Side-chain swaps in a minibinder against an ArsR-type domain

The site posed a problem of mixed chemistry: its helices set nonpolar side chains beside amides and charges, so a binder had to cover oily surface without stranding polar groups. The target was an HTH arsR-type domain-containing protein from unclassified Chloroflexota. All structures and binding effects were computed estimates, and none was tested experimentally.

Target sequence: MKKELTVIQNNCCTSSPEISLERSQAEAGAALLASIADPTRLSIVNMLAGSSEAVCVCDITESFTLGQPTISHHLRILREAGLIVGDKRGKWVYYSIVPAKLREIQNLLEKAFAQTALA

Starting 70-residue binder: GSRGEDRARFARRMRRFLEVMRAYERRLRARGMSPEAARDRAAIEFLRYLVAVIVDGMDPDEVARRLASQ

A model of the two together, with the target as the first chain:
């Protein structure tokens, strides 16, 4: 995998920037970031992060001017990315943030910006 | 030119924000919170302020002040 980029590395540069992320890490990180690269999904995640308790899907829907099918679509994307978890309590599903996934985002950004601490 | 300055300013703001969040995590541990709980709490607060820093240009030192008032 890494050797597909070797033609330039063979003999053209005496100093080279390093890639600090392995390819599989970059792919997983990009997918995680893409899951929140949407105004509605980012707002949902921000709302859940600010709540001390799990939030019912009805309360989430009321916070937006969008229909519940649209909100449910966004929640599905976030859940499939592992950023939120649903807990069914009777007829209603309550959502909360998964802190370990937030830490993955934080760690990814720390690596990215540590490498950009130039001039 | 100005595009390069904008990128550099953004990177400095992000680096400072990330430093503020790690300092917060260390403070939670110093107050007796378990390492796991401190990481979780700091990650949650990181997400809460991430939009403000990126979109609204909030100064990371203001984040630090708000976290200290908790």
């Amino acid at each position: 995998m890494k050797k597909e980029l070797t033609v330039i590395q063979n003999n053209c540069c005496t100093s080279s920037p390093e890639i600090s992320l392995e390819r599989s890490q970059a792919e997983a990180g990009a997918a995680l970031l893409a899951s929140i690269a949407d105004p509605t999904r980012l707002s949902i995640v921000n709302m859940l992060a600010g709540s001390s308790e799990a939030v019912c899907v009805c309360d989430i829907t009321e916070s937006f001017t969008l229909g519940q099918p649209t909100i449910s679509h966004h929640l599905r994307i976030l859940r499939e990315a592992g950023l939120i978890v649903g807990d069914k309590r009777g007829k209603w599903v309550y959502y909360s943030i998964v802190p370990a996934k937030l830490r993955e985002i934080q760690n990814l950004l720390e690596k990215a910006f540590a490498q950009t601490a130039l001039a | 030119g100005s595009r390069g300055e904008d990128r550099a300013r953004f990177a400095r703001r992000m680096r400072r924000f990330l430093e503020v969040m790690r300092a917060y995590e260390r403070r939670l541990r110093a107050r007796g919170m378990s390492p796991e709980a401190a990481r979780d709490r700091a990650a949650i607060e990181f997400l809460r302020y991430l939009v403000a820093v990126i979109v609204d240009g909030m100064d990371p030192d203001e984040v630090a002040r708000r976290l200290a008032s908790q």

Binder helix 1 initially lay against target L109, E110 and F113, while helix 2 spanned a surface that included target L42, A49, P99 and L102. Each round altered the template, the best design so far, and was compared with it. Residues belong to the binder unless marked as the target's.

Round 1. In M14I/I54L, the old methionine had touched target F113, and I54 had no steady partner. The pair ranked worse, and the template was kept. No reliable binding arrangement emerged. Branched isoleucine may have fitted the aromatic ring less well than flexible methionine, but the swaps were not separated.

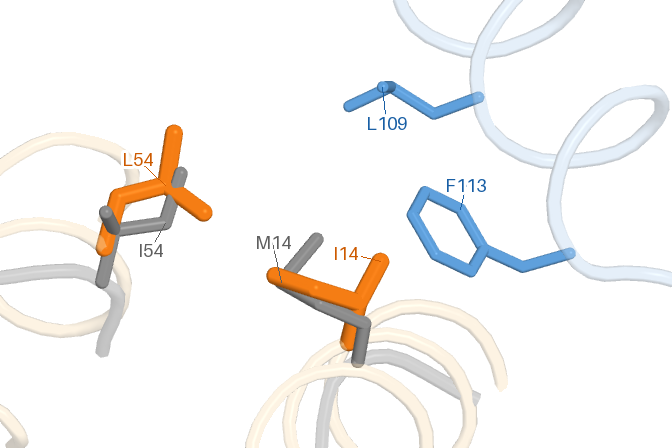
M14I/I54L near target L109 and F113, with old side chains gray, new ones orange and target residues blue. Only one of the repeated predictions is pictured each time, with dashes for its possible hydrogen bonds; the text goes by what most predictions agree on, which may be fewer bonds.

Round 2. I44V/L47M changed two helix 2 residues: I44 had rested on target A49, and L47 on target V45, A49 and L102. Predicted affinity rose sharply, and this became the template. M47 kept the same partners, V44 added target P99, and R15 reached target A117. Methionine may have molded better to the nonpolar patch, although neither swap could be credited alone.

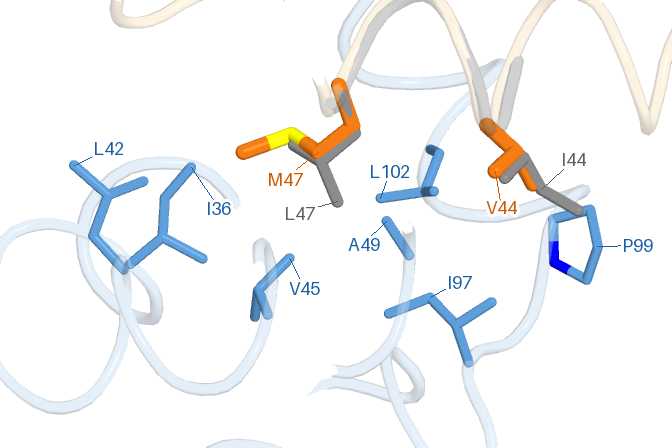
I44V/L47M among target V45, A49, P99 and L102.

Round 3. R15E/F46Y/L50V replaced the residues touching target A117 (R15), target I105, Q106 and L109 (F46), and target L109 (L50). The calculation strongly disfavored the set, which was dropped. The binder could not be placed reliably. A charge reversal, an added hydroxyl and a shortened side chain were all possible causes.

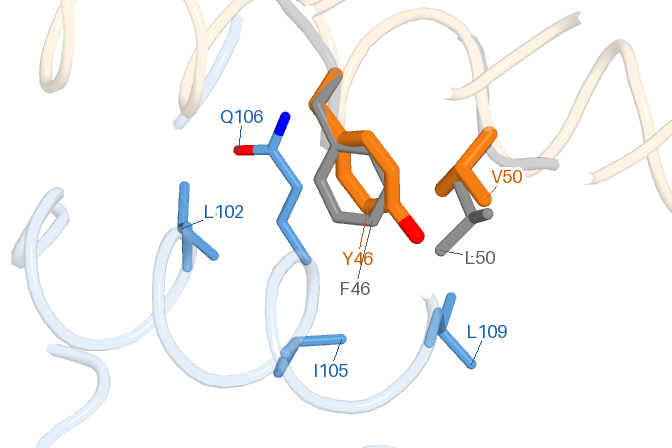
F46Y/L50V, laid onto the template's pose, near target I105, Q106 and L109.

Round 4. F46Y alone altered the ring lying against target I105, Q106 and L109. Predicted binding was much weaker, so F46 stayed. With no dependable complex to inspect, the likely explanation was that the hydroxyl lacked room or a hydrogen-bond partner in a largely nonpolar spot. This swap could have accounted for round 3 by itself.

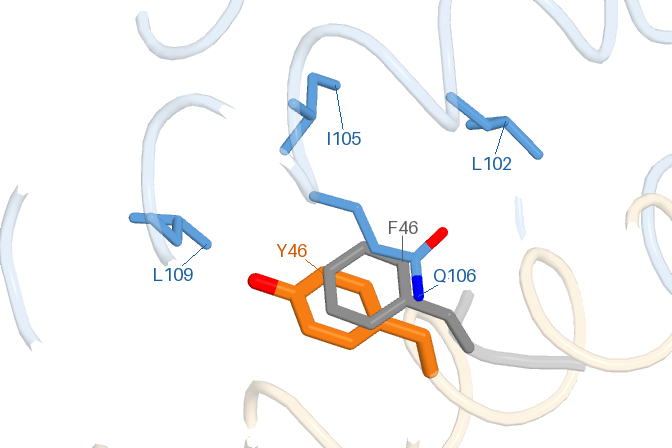
F46Y beside target L102, I105, Q106 and L109.

Round 5. Before R15F/A43V/R48Y, R15 had touched target A117, A43 target L102 and R103, and R48 target A49 and G50. The variant ranked worse and was set aside. F15 added target T116 and V43 added target P99, which V44 lost. Y48 gave up target A49 but made a backbone hydrogen bond with target N46. The larger residue at 43 may have displaced its neighbor, though the contacts did not clearly explain the decline.

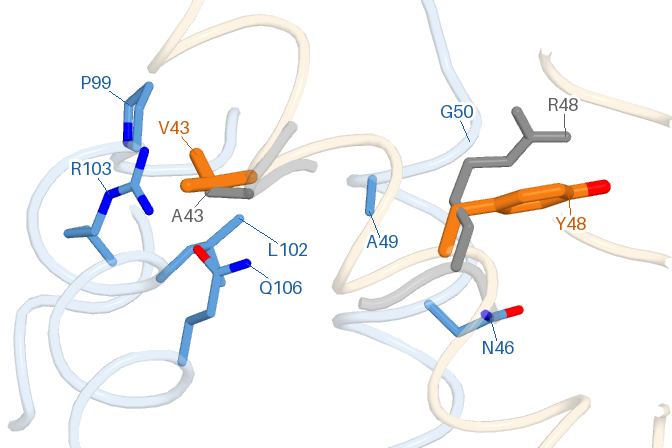
A43V/R48Y near target N46, G50, P99, L102 and R103.

Round 6. D40F replaced a helix 2 aspartate that touched target P99 and formed a salt bridge with target R103. Predicted affinity fell steeply, and D40 was retained. The model gave no trustworthy placement. Phenylalanine could not pair with the arginine's charge, and its bulk may also have crowded the proline.

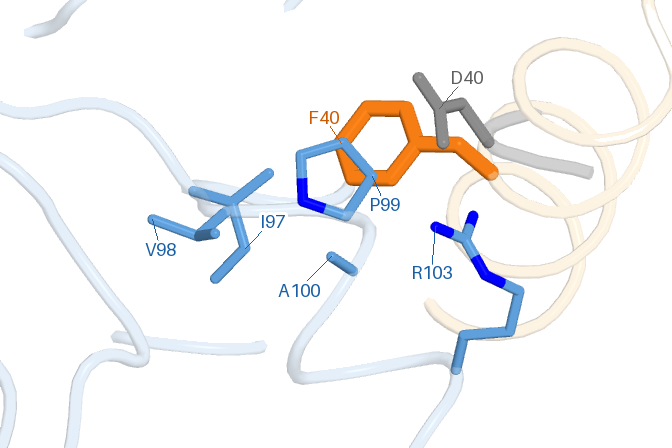
D40F, laid onto the template's pose, near target P99 and R103.

Round 7. A43Y/R48Q acted on the alanine against target L102 and R103 and the arginine over target A49 and G50. The pair ranked far worse and was discarded. Its binding mode was unresolved. Tyrosine was plausibly too large where a methyl group had sufficed, but the glutamine's share was unknown.

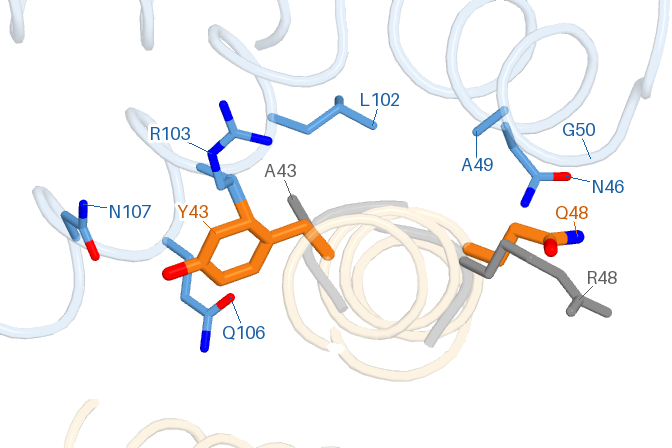
A43Y/R48Q near target A49, G50, L102 and R103.

Round 8. R39M/F46E/L50R removed an arginine lying close to the like-charged target R103, along with two hydrophobic residues that shared target L109. Predicted binding was far weaker, and the template stood. No convincing complex formed in the model. Any relief of repulsion was probably outweighed by placing two charges against nonpolar surface.

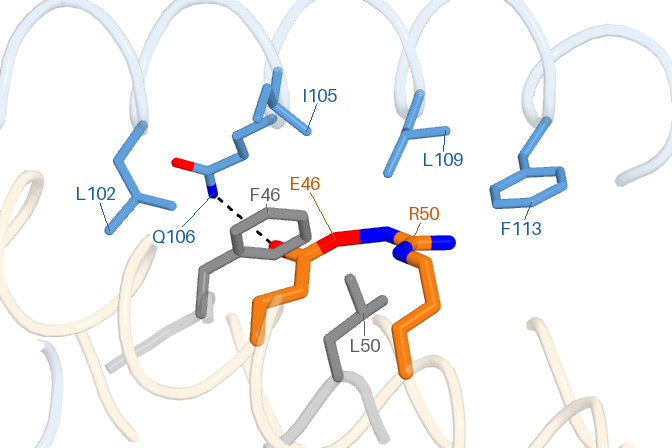
F46E/L50R near target I105, Q106 and L109.

Round 9. R15M/V44F/F46Y changed the contacts with target A117 (R15), target A49 and P99 (V44), and target I105, Q106 and L109 (F46). The set was heavily disfavored by the calculation and was not kept. The binder's position was uncertain. Because F46Y had been costly alone, little could be inferred about the other swaps.

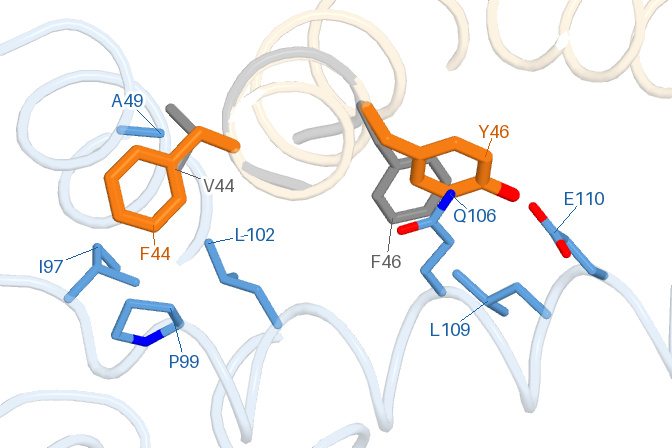
V44F/F46Y near target A49, P99, Q106 and L109.

Round 10. In R22D/D40L/V44I, R22 had hydrogen-bonded to target N107 and paired with target E110, D40 had paired with target R103, and V44 had touched target A49 and P99. Predicted affinity fell a long way, leaving the template unchanged. No firm arrangement was found. The likeliest cause was the removal of two salt bridges, with D22 possibly repelling the target's glutamate.

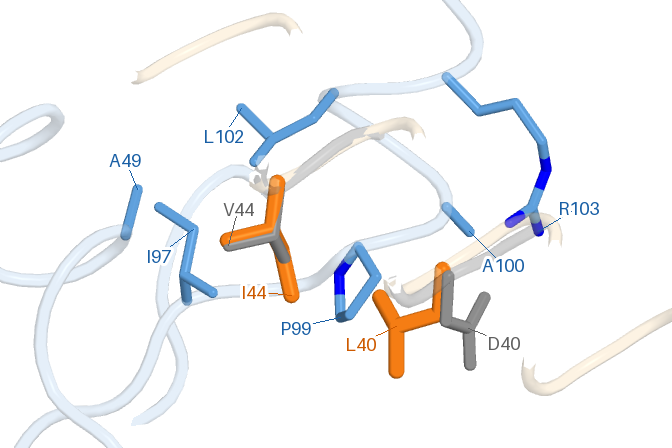
D40L/V44I, laid onto the template's pose, near target A49, P99 and R103.

Round 11. D40M/A43E moved the acidic group one turn along helix 2, from beside target P99 and R103 to the alanine site against target L102 and R103. The variant ranked much worse and was abandoned. It had no dependable placement. Glutamate apparently could not stand in for D40, perhaps because it pressed a charge against the target's leucine.

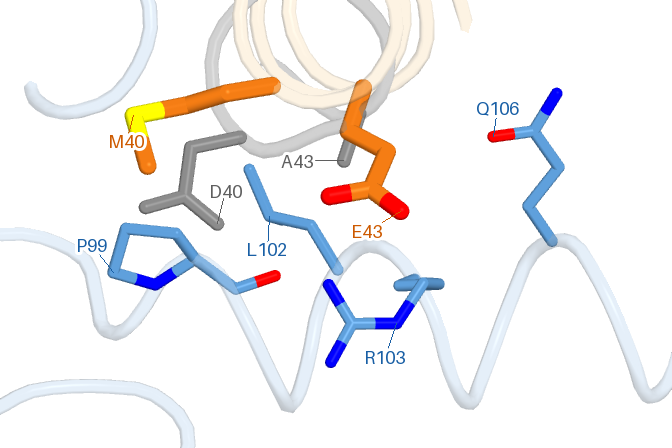
D40M/A43E near target P99, L102 and R103.

Round 12. A43E/V44L/R48T altered the residues covering target L102 and R103 (A43), target A49 and P99 (V44), and target A49 and G50 (R48). Predicted binding was much weaker, and none was adopted. New contacts could not be assigned. Crowding at 43 was again a suspect, although never tested alone.

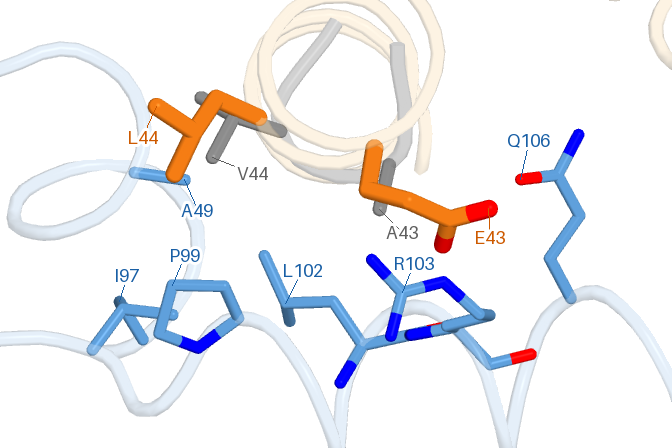
A43E/V44L near target A49, P99, L102 and R103.

Round 13. M21I changed a helix 1 residue that only grazed target Q106. The calculation favored it, and it entered the template. I21 made similarly marginal contact, while R15 left target A117. These contacts did not explain the gain, which may have come from packing within the binder.

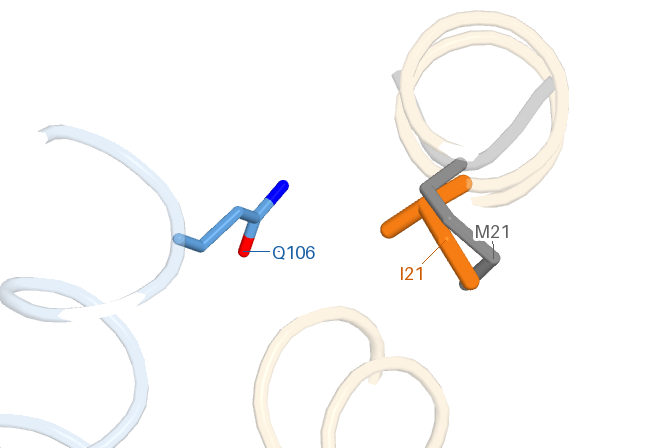
M21I beside target Q106.

Round 14. A11N/R15G/F46L replaced A11, on target F113; R15, now touching target F113 and Q115 and hydrogen-bonding to the former's backbone; and F46, on target I105, Q106 and L109. The set ranked far worse and was rejected. No reliable complex was obtained. Polar asparagine and helix-loosening glycine may have disrupted the cover over target F113, but the leucine's role was unresolved.

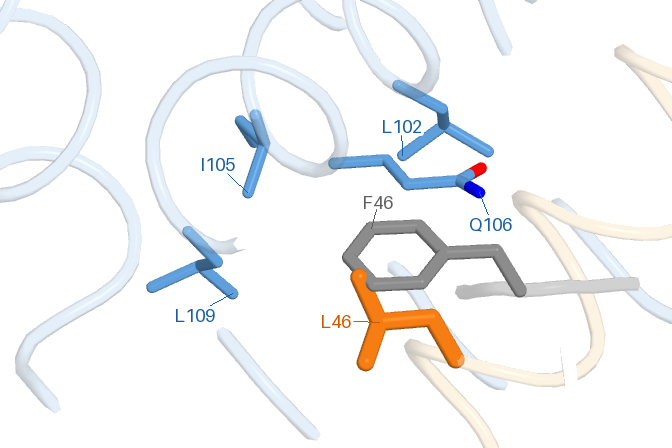
F46L near target L102, I105, Q106 and L109.

Round 15. V44I/F46L/V51H changed the residues on target A49 and P99 (V44), target I105, Q106 and L109 (F46), and target L42 (V51). Predicted affinity rose, and all three were carried forward, restoring the original I44. That residue touched only target A49, and L46 kept target Q106 and L109. H51 met target L42, S43 and N46, hydrogen-bonding to the serine. Elsewhere, I54 reached target L42, V55 reached target P39, and M47 left target A49. Target R103 paired with D40 instead of E25 and no longer lay near the like-charged R22. Histidine plausibly suited this partly polar edge, though no swap was isolated. Leucine was evidently tolerated here, pointing to the helix 1 swaps in round 14.

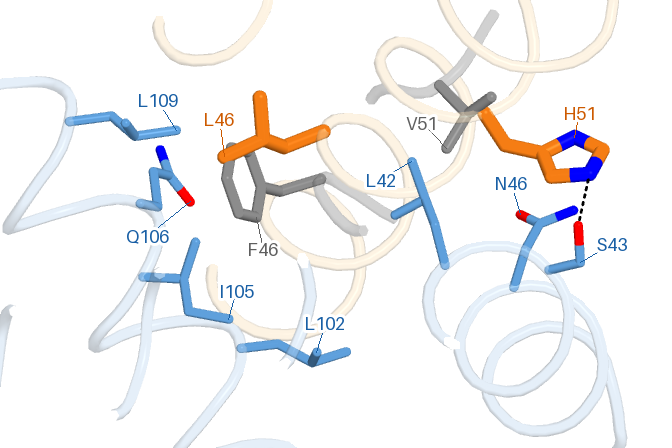
F46L/V51H near target L42, S43, N46, Q106 and L109.

Round 16. M47K/L50K replaced M47, then against target V45, L102 and I105, and L50, then against target L42. The pair was strongly disfavored by the calculation, and the template held. The model found no credible fit, probably because burying two charges in nonpolar surroundings cost too much lost hydration.

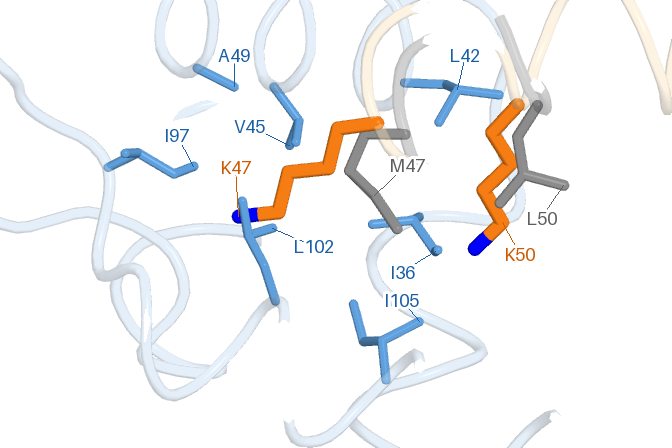
M47K/L50K, laid onto the template's pose, near target L42, V45, L102 and I105.

Round 17. M14W/R15N changed two helix 1 residues that both touched target F113. Predicted binding was far weaker, so neither was kept. The binder's placement was uncertain. Tryptophan may have been too bulky, or asparagine too short to reach the ring.

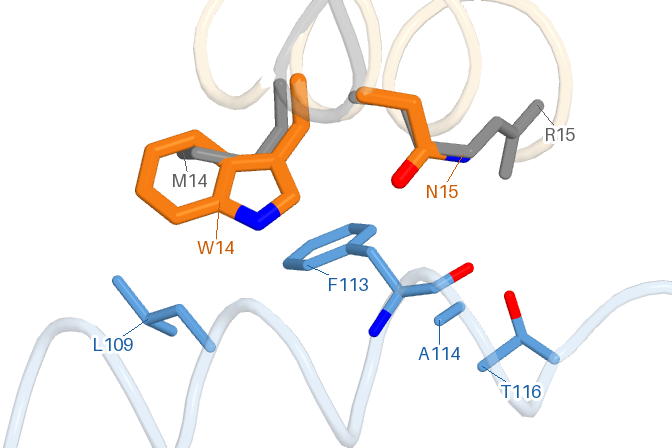
M14W/R15N, laid onto the template's pose, near target L109 and F113.

The best design came from round 15 and carried M21I/F46L/L47M/V51H relative to the start. It ranked far better than the starting binder, and its interface was modeled with confidence.

Final sequence: GSRGEDRARFARRMRRFLEVIRAYERRLRARGMSPEAARDRAAIELMRYLHAVIVDGMDPDEVARRLASQ

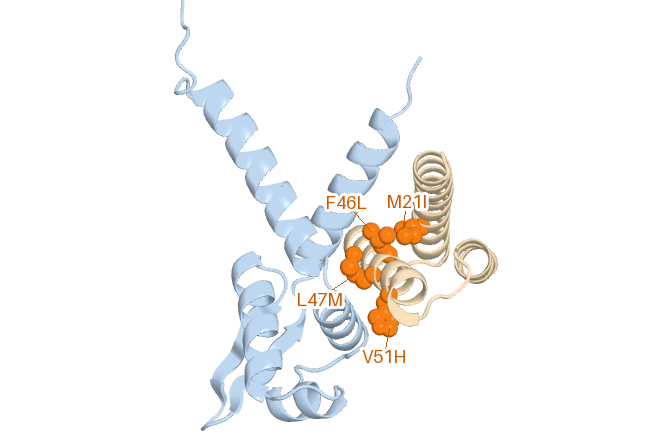
The final complex, with the target pale blue, the binder pale orange and side chains differing from the start as orange spheres.

The predictions favored a nonpolar center on helix 2: M47 against target V45, L102 and I105, leucine or phenylalanine at 46 against target L109, L50 against target L42, and isoleucine or valine at 44 against target A49. Small A43 fitted beside target L102. On helix 1, F10, A11, M14 and R15 surrounded target F113, L18 covered target L109, and isoleucine was preferred at 21. Polar partners belonged at the edges, with R22 meeting target N107 and E110, D40 meeting target R103, and H51 meeting target S43.

The clearest changes to avoid were tyrosine at 46 and phenylalanine at 40, each disfavored alone. Combined swaps also argued, less directly, against charges at 46, 47 or 50, larger residues at 43, giving up the salt bridges at 22 and 40, and disturbing the residues around target F113.